Designing a nanobody against a dinitrogenase iron-molybdenum cofactor biosynthesis protein

The site on this Bacillota protein posed an awkward chemical problem: its helices and connecting loop mixed a few bulky hydrophobic side chains with many small or polar ones. A binder had to bury the greasy parts without stranding hydrogen-bonding groups. Every structure and binding outcome here came from prediction, and none was measured.

Target sequence: MLIAVSAFGKNQDSEVNPRLGRCEYFVLYDTDTDKYSSIDNTGRFSQGAAGIATASLLSNQKVQVVITGNIGPNAYTALEAAGIEVFTGAKGTAQDVIKDYQKDLLSKANAPNVGPHGR

Starting nanobody: QVQLQESGGGLVQAGGSLRLSCAASGSIFELDPMGWYRQAPGKQREFVAISAGTFRFYAGSVKGRFTISRDNAKNTVYLQMNSLEPEDTAVYYCNVLVGVVEYWGQGTQVTVSA

This is the structural model for those sequences.
Amino acid sequence: MLIAVSAFGKNQDSEVNPRLGRCEYFVLYDTDTDKYSSIDNTGRFSQGAAGIATASLLSNQKVQVVITGNIGPNAYTALEAAGIEVFTGAKGTAQDVIKDYQKDLLSKANAPNVGPHGR
Amino acid sequence: QVQLQESGGGLVQAGGSLRLSCAASGSIFELDPMGWYRQAPGKQREFVAISAGTFRFYAGSVKGRFTISRDNAKNTVYLQMNSLEPEDTAVYYCNVLVGVVEYWGQGTQVTVSA
């Protein structure tokens, strides 16, 4: 299973970036191999659809779970349509929030937790 | 460097159909997001549809009526627009995101008469 964390940096000790569609990187963790990797979030460069372009990036990487701070309605709907589970309210490092996820300590998002402008 | 050319716009009566095409010149990969946006008079440009690999997503206002498709061999994306309504009247723009650079076409006018 491939887990993505919205992050300011590329490493497992990088801080969670709370903004899914505008984050610089996704830190990826493969639960089958116990390996960390990262991708640049090129979706953040979409001027009108960063959340949707980000969702397309994660879908094409075969991500099954995304962990972030906040999610807006367009990104939430796009990730849900792609079958990607979303966990919000995450704080700390990428490896910390992945451990929290594996211990069932994070809440699954059932709706966006910010409006269209991140409010 | 990428250049985009839209075609297929025109005037159609409500309930009718149109098919837009967007041909890209230059290097584009199947996973590079290509999509459609539209801008009605006096409004901001809004998202319509996107295609990236097998990922496809639509704005709620067009879902079920519009279908995006892509011919990667021709670097071309299509928008099949069915059950057109007057509210679909806009200039339709194609775009592609290649790495960190977003490229836009010049647009094609779609006009839906009541």
């Amino acid at each position: 299973m491939l887990i993505a964390v919205s992050a300011f940096g590329k490493n497992q000790d990088s801080e969670v970036n709370p903004r899914l569609g505008r984050c610089e990187y996704f830190v990826l963790y493969d639960t089958d191999t116990d390996k960390y990797s990262s991708i640049d979030n090129t979706g953040r460069f979409s001027q009108g659809a960063a959340g949707i372009a980000t969702a397309s990036l994660l879908s094409n990487q075969k991500v099954q779970v995304v962990i972030t701070g906040n999610i807006g309605p367009n990104a939430y709907t796009a990730l849900e349509a792609a079958g990607i589970e979303v966990f919000t309210g995450a704080k700390g490092t990428a490896q910390d929030v992945i451990k929290d996820y594996q211990k069932d300590l994070l809440s699954k998002a059932n709706a966006p937790n910010v409006g269209p402008h991140g409010r | 460097q990428v250049q985009l050319q839209e075609s297929g716009g025109g005037l159609v009566q409500a309930g009718g159909s149109l098919r837009l095409s967007c041909a890209a010149s230059g290097s584009i990969f199947e996973l590079d997001p290509m999509g459609w946006y539209r801008q009605a008079p006096g409004k901001q440009r809004e998202f319509v549809a996107i295609s990236a690999g097998t990922f496809r997503f639509y704005a709620g206002s067009v879902k079920g009526r519009f279908t995006i498709s892509r011919d990667n061999a021709k670097n071309t994306v299509y928008l099949q627009m069915n059950s057109l309504e007057p509210e679909d009247t806009a200039v339709y723009y194609c775009n592609v995101l290649v790495g960190v650079v977003e490229y836009w076409g010049q647009g094609t006018q779609v006009t839906v008469s009541a």

Numbering runs sequentially along each chain, without an antibody scheme. Target residues are labelled as such, and all others belong to the nanobody.

Candidate 1. Phe55Ser replaced a CDR2 ring lying against target Ala55, Ser56, Ser59 and Ala82, and Val100Lys replaced a CDR3 contact with target Phe45. Under these substitutions, the predicted interface became far weaker than the starting one. No reliable pose emerged, plausibly because two hydrophobic contacts turned polar at once.

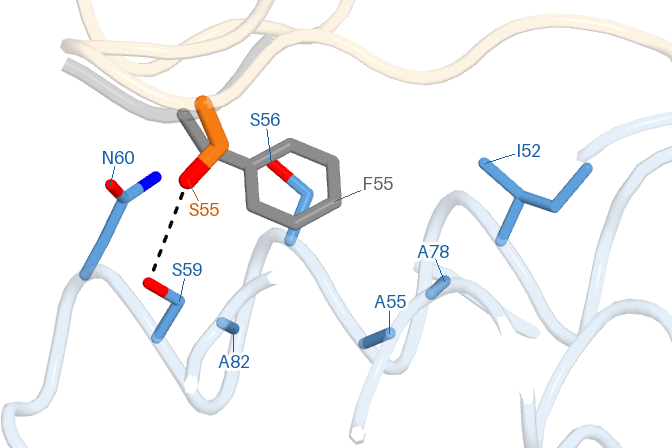
Phe55Ser beside target Ala55, Ser56, Ser59 and Ala82, with the old side chain gray, the new one orange and target residues blue. Here and below, any dashes link polar atoms that lie close in one sampled model; the text follows the consensus of the predictions, so the two can differ.

Candidate 2. Thr54His and Gly99Lys changed residues that only grazed target Asn60 and Thr42, respectively. When they were applied, modelled contact strengthened, making this the running best. His54 formed a backbone hydrogen bond to target Asn60, while Lys99 brushed target Thr42 and Phe45. The bond may explain the gain, though neither substitution was tested alone.

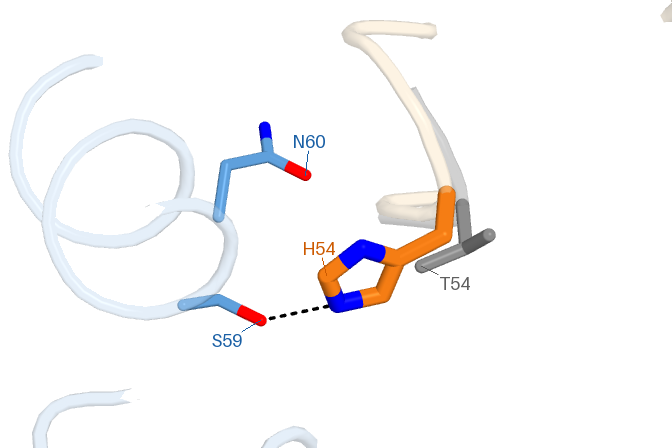
Thr54His near target Ser59 and Asn60.

Candidate 3. Gly53Gln, Phe55Tyr, Phe57Gln and Leu97Arg were combined. Gly53 had skimmed target Asn60, Phe55 had covered the helix around target Ser56, Phe57 had rested on target Ile52, Thr77, Ala78 and Ala81, and Leu97 had met target Phe45. Per the model, recognition was probably severely impaired, with no convincing pose. Polar groups may have been too costly to bury there.

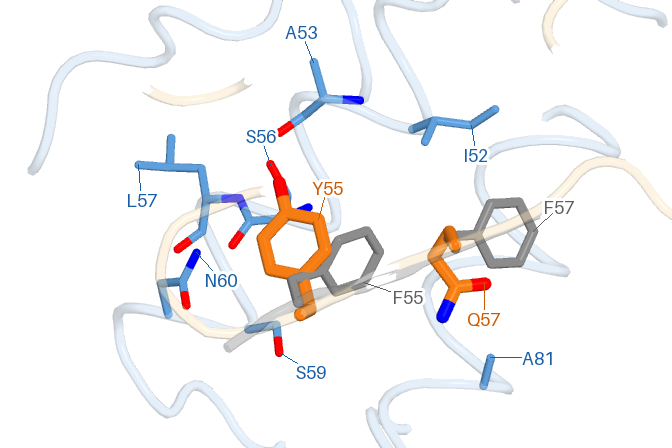
Phe55Tyr and Phe57Gln laid onto the earlier pose, near target Ile52, Ser56 and Ala81.

Candidate 4. Leu31Ile and Gly53Leu altered neighbours of target Asn60, Ile50Leu a contact with target Ile52, and Lys99Leu a light touch on target Thr42 and Phe45. The predicted interface became much weaker, and its geometry uncertain. Crowding at position 53 was one possibility, since glycine fits spaces and backbone turns that leucine cannot.

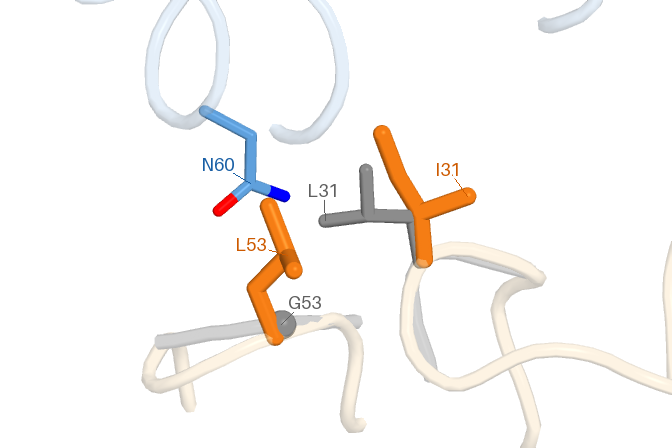
Leu31Ile and Gly53Leu laid onto the earlier pose, beside target Asn60.

Candidate 5. Ile28Val and Asp32Asn changed CDR1 residues without lasting target contacts, His54Lys replaced the residue bonded to target Asn60, and Lys99Gly removed a side chain skimming target Thr42 and Phe45. Modelled contact weakened. Lys54 only grazed target Asn60 while the other positions behaved as before, so the lost hydrogen bond was a reasonable suspect.

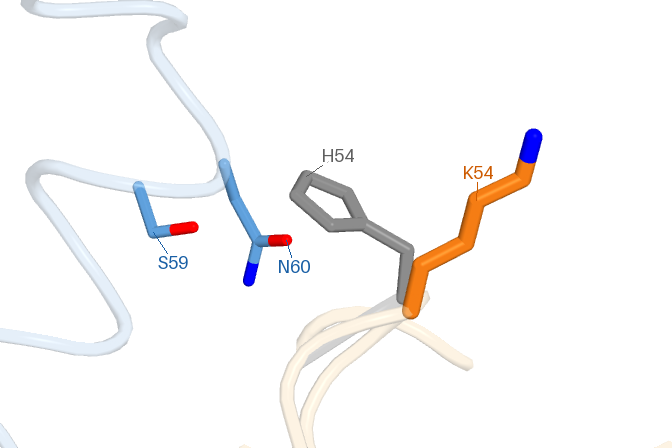
His54Lys near target Ser59 and Asn60.

Candidate 6. Phe55Leu changed the ring over target Ala55, Ser56 and Ser59, and Leu97Ile changed a partner of target Phe45. Per the model, recognition probably suffered badly, leaving no dependable pose. Both replacements were hydrophobic, suggesting that shape mattered at one or both positions: leucine lacks a flat face, and isoleucine branches nearer the backbone.

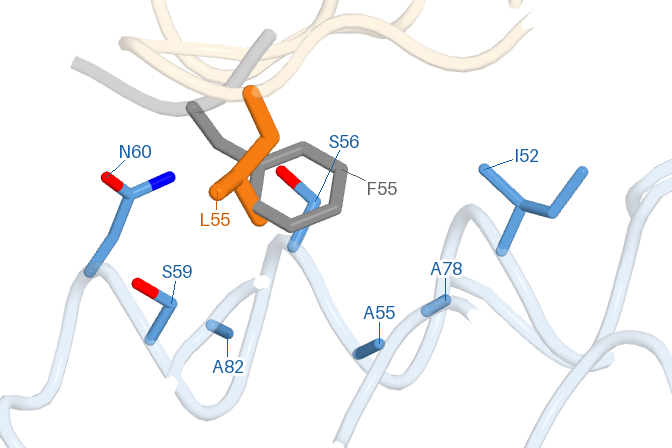
Phe55Leu beside target Ala55, Ser56 and Ser59.

Candidate 7. Ile50Leu and Val100Pro changed contacts with target Ile52 and Phe45, respectively, and Val101Thr changed a residue with no regular partner. The predicted interface became stronger, and this became the running best. Leu50 and Pro100 kept those contacts, while Lys99 settled onto target Thr42 and Phe45 and formed a salt bridge with target Asp40. Proline may have stiffened CDR3 helpfully. Leu50 was evidently tolerated, making it a less likely culprit in candidate 4.

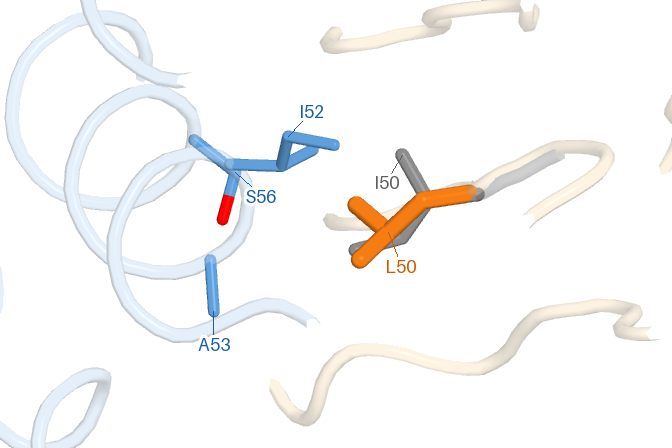
Ile50Leu near target Ile52, Ala53 and Ser56.

Candidate 8. Gly53Leu added bulk beside target Asn60, and Glu102Asp shortened a residue that lay against target Ser46 and hydrogen-bonded to the backbone of target Gln47. Modelled contact weakened sharply, with no trustworthy pose. Aspartate may have fallen short of that backbone, but Leu53 could equally have been responsible.

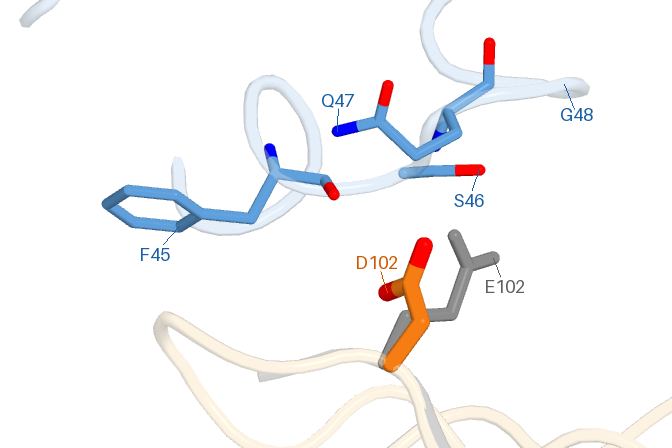
Glu102Asp laid onto the earlier pose, near target Ser46 and Gln47.

Candidate 9. Leu31Phe enlarged a contact with target Asn60, and Leu97Met replaced the leucine against target Phe45 and Ser46. Per the model, recognition was probably greatly reduced. No pose was well supported, perhaps because a bulky ring or a flexible chain fitted less snugly than leucine.

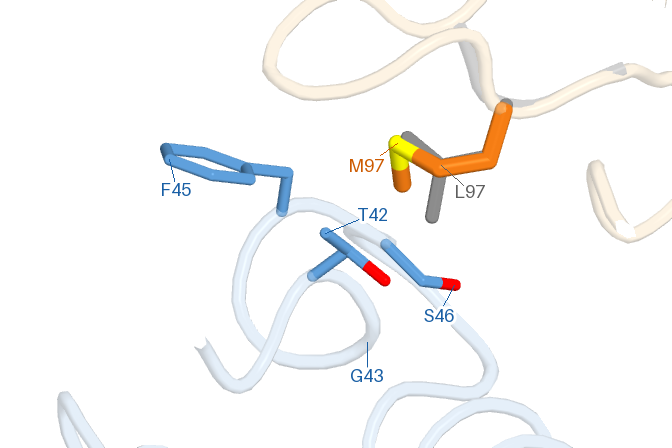
Leu97Met laid onto the earlier pose, near target Phe45 and Ser46.

Candidate 10. His54Gly stripped a residue that by now hydrogen-bonded to target Ser59 and Asn60, and Leu97Val shortened the contact with target Phe45 and Ser46. The predicted interface became far weaker and could not be placed reliably. Trimming both CDR2 and CDR3 may have left too little surface touching.

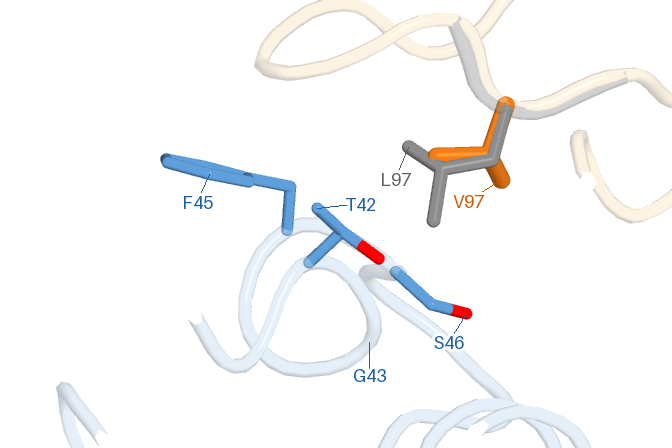
Leu97Val laid onto the earlier pose, near target Phe45 and Ser46.

Candidate 11. Leu31Ala and Gly53Val changed neighbours of target Asn60, while Phe57Ile replaced the ring spanning target Ile52, Thr77, Ala78 and Ala81. Modelled contact fell steeply, and no clear pose remained. Isoleucine may have been unable to bridge the two helices, although the other substitutions confounded that reading.

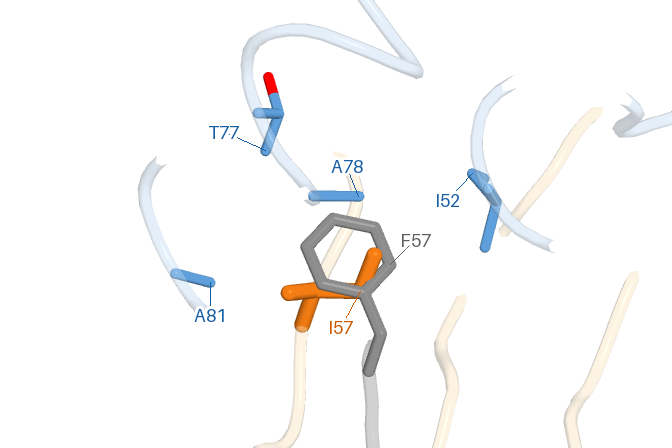
Phe57Ile among target Ile52, Thr77, Ala78 and Ala81.

Candidate 12. Leu31Ile, Pro33Gly, Ala52Pro and Leu97Val came together. Leu31 had leaned on target Asn60, Pro33 had grazed target Ser56, Ala52 had bonded to target Asn60 through its backbone, and Leu97 had met target Phe45 and Ser46. Per the model, recognition was probably much poorer, without a credible pose. Proline lacks an amide hydrogen and restricts the backbone, so it may have disrupted the bond at position 52.

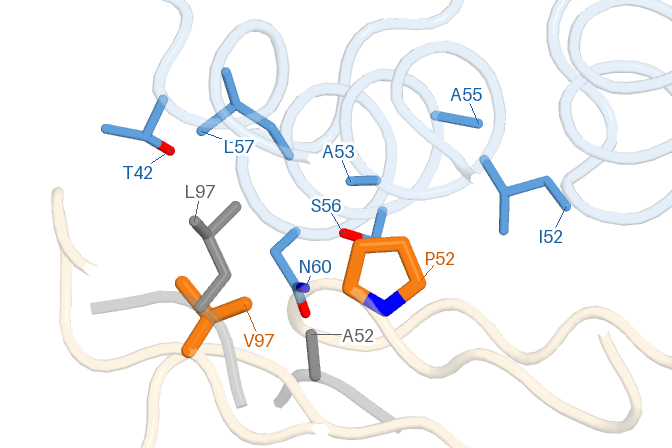
Leu97Val and Ala52Pro laid onto the earlier pose, with target Thr42, Ser56 and Asn60.

Candidate 13. Leu50Tyr and Phe57Leu changed partners of target Ile52, Phe55Ser removed the ring over target Ser56, and Leu97His changed a partner of target Phe45. The predicted interface became far weaker, with no settled pose. Much of the hydrophobic core had changed at once, so no single cause could be assigned.

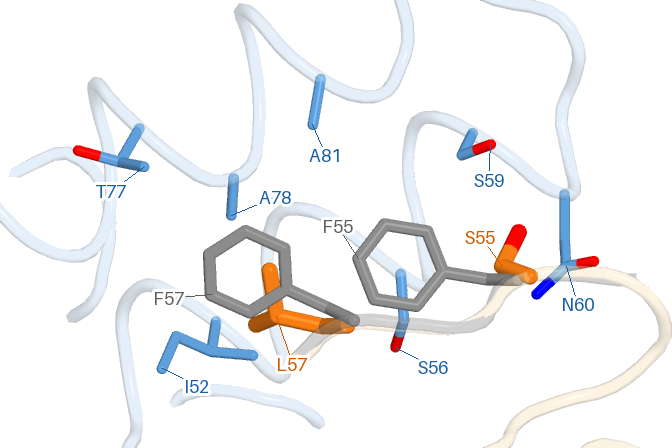
Phe57Leu and Phe55Ser laid onto the earlier pose, near target Ile52, Ser56 and Ala81.

Candidate 14. Pro33Ile replaced a slight contact with target Ser56, Tyr58Glu and Val98Arg changed residues without steady partners, and Lys99Gly removed the side chain that reached target Asp40, Thr42 and Phe45. Modelled contact strengthened, giving a new running best. Ile33 nestled against target Ala53 and Leu57, and Phe55 gained contact with target Ile52. Glu58 and Arg98 found no lasting partners, and Gly99 only brushed the surface. Better hydrophobic packing plausibly outweighed the lost salt bridge.

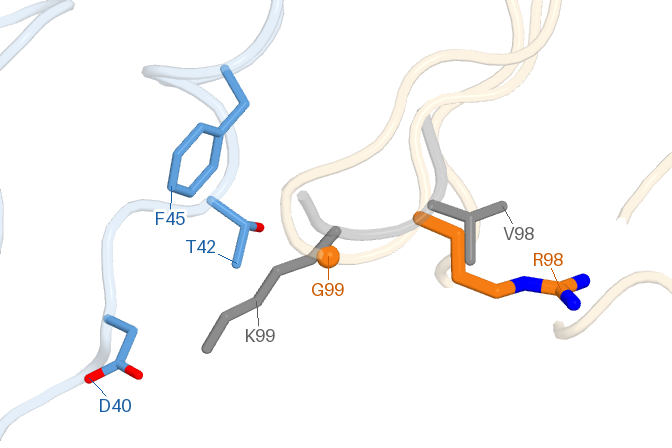
Lys99Gly and Val98Arg near target Asp40, Thr42 and Phe45.

Candidate 15. Ala52Gly and His54Thr changed residues whose backbones bonded to target Asn60, Arg98Val changed one without a steady partner, and Pro100Val changed a contact with target Phe45. Per the model, recognition was probably impaired. Those bonds and the packing all persisted, so the contacts did not explain the loss. Greater loop flexibility was one possible cause.

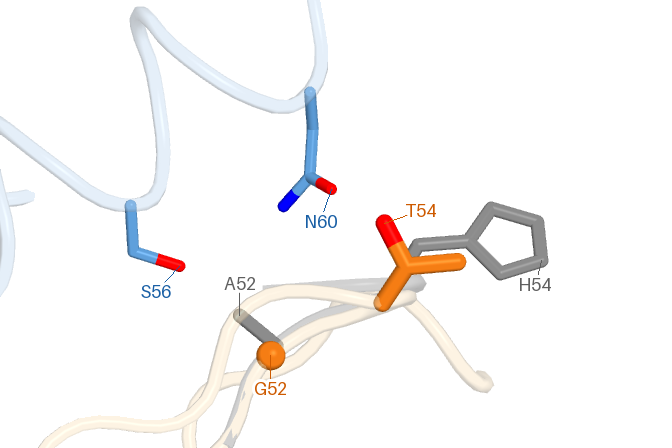
His54Thr and Ala52Gly near target Ser56 and Asn60.

Candidate 16. Leu31Trp and Gly53Ser altered neighbours of target Asn60, Ile33Trp enlarged the contact with target Ala53 and Leu57, and Phe55Asn replaced the ring stretching from target Ile52 to Ala82. The predicted interface became much weaker, and the nanobody bound in a different pose. Trp33 took over much of Phe55's former patch, Asn55 moved to target Ala81, and Trp31 and Ser53 had no steady contacts. The large indole may have encouraged the shift.

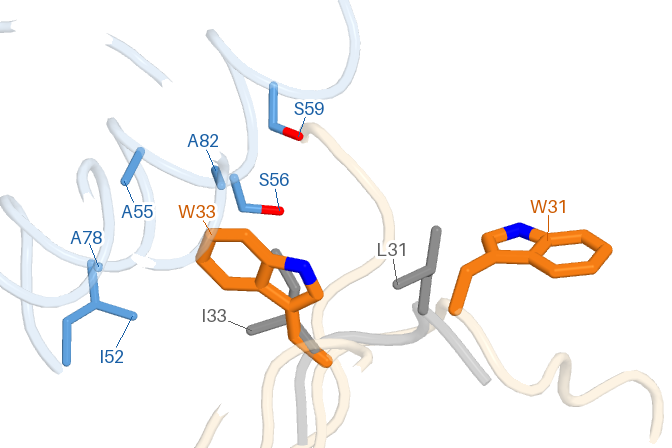
Ile33Trp and Leu31Trp, with the old binder laid onto the new pose, near target Ile52, Ser56 and Ala82.

Candidate 17. Ile33Val shortened the contact with target Ala53 and Leu57, Gly53Gln and His54Thr changed neighbours of target Asn60, and Glu102Phe replaced the hydrogen-bond partner of target Gln47. Modelled contact weakened drastically, leaving no reliable pose. Phenylalanine's ring could not supply that bond, and position 53 may again have been crowded.

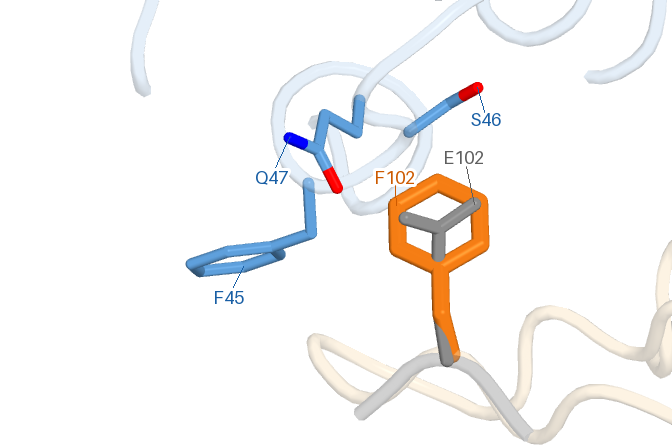
Glu102Phe laid onto the earlier pose, near target Phe45, Ser46 and Gln47.

Candidate 14 was the best overall, with a confidently modelled interface and predicted binding far better than the start's. It carried Pro33Ile, Ile50Leu, Thr54His, Tyr58Glu, Val98Arg, Val100Pro and Val101Thr.

Final sequence: QVQLQESGGGLVQAGGSLRLSCAASGSIFELDIMGWYRQAPGKQREFVALSAGHFRFEAGSVKGRFTISRDNAKNTVYLQMNSLEPEDTAVYYCNVLRGPTEYWGQGTQVTVSA

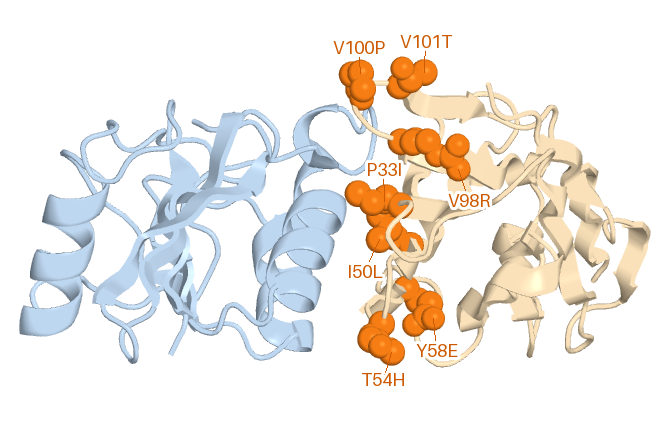
The final complex, with the target pale blue, the binder pale orange and side chains differing from the start as orange spheres.

The predictions favored a closely fitted hydrophobic centre. Phe55 and Phe57 laid flat rings across the helices, Leu50 and framework Phe47 joined them around target Ile52, and Ile33 covered target Ala53 and Leu57. Framework Tyr37 rested on target Gly48 and Ala49, while Leu97 and Pro100 gave target Phe45 compact nonpolar partners.

At the edges, they favored backbone hydrogen bonds from Ala52 and His54 to target Asn60, Leu31 packed alongside, and a glutamate at 102 long enough to reach the backbone of target Gln47. The salt bridge to target Asp40 appeared dispensable.

The predictions argued against giving Gly53 a side chain or replacing Leu31, Phe55, Phe57, Leu97 or Glu102, even with similar residues. Every candidate that did so fared far worse, though always with several substitutions at once, so each position's individual importance remains an inference.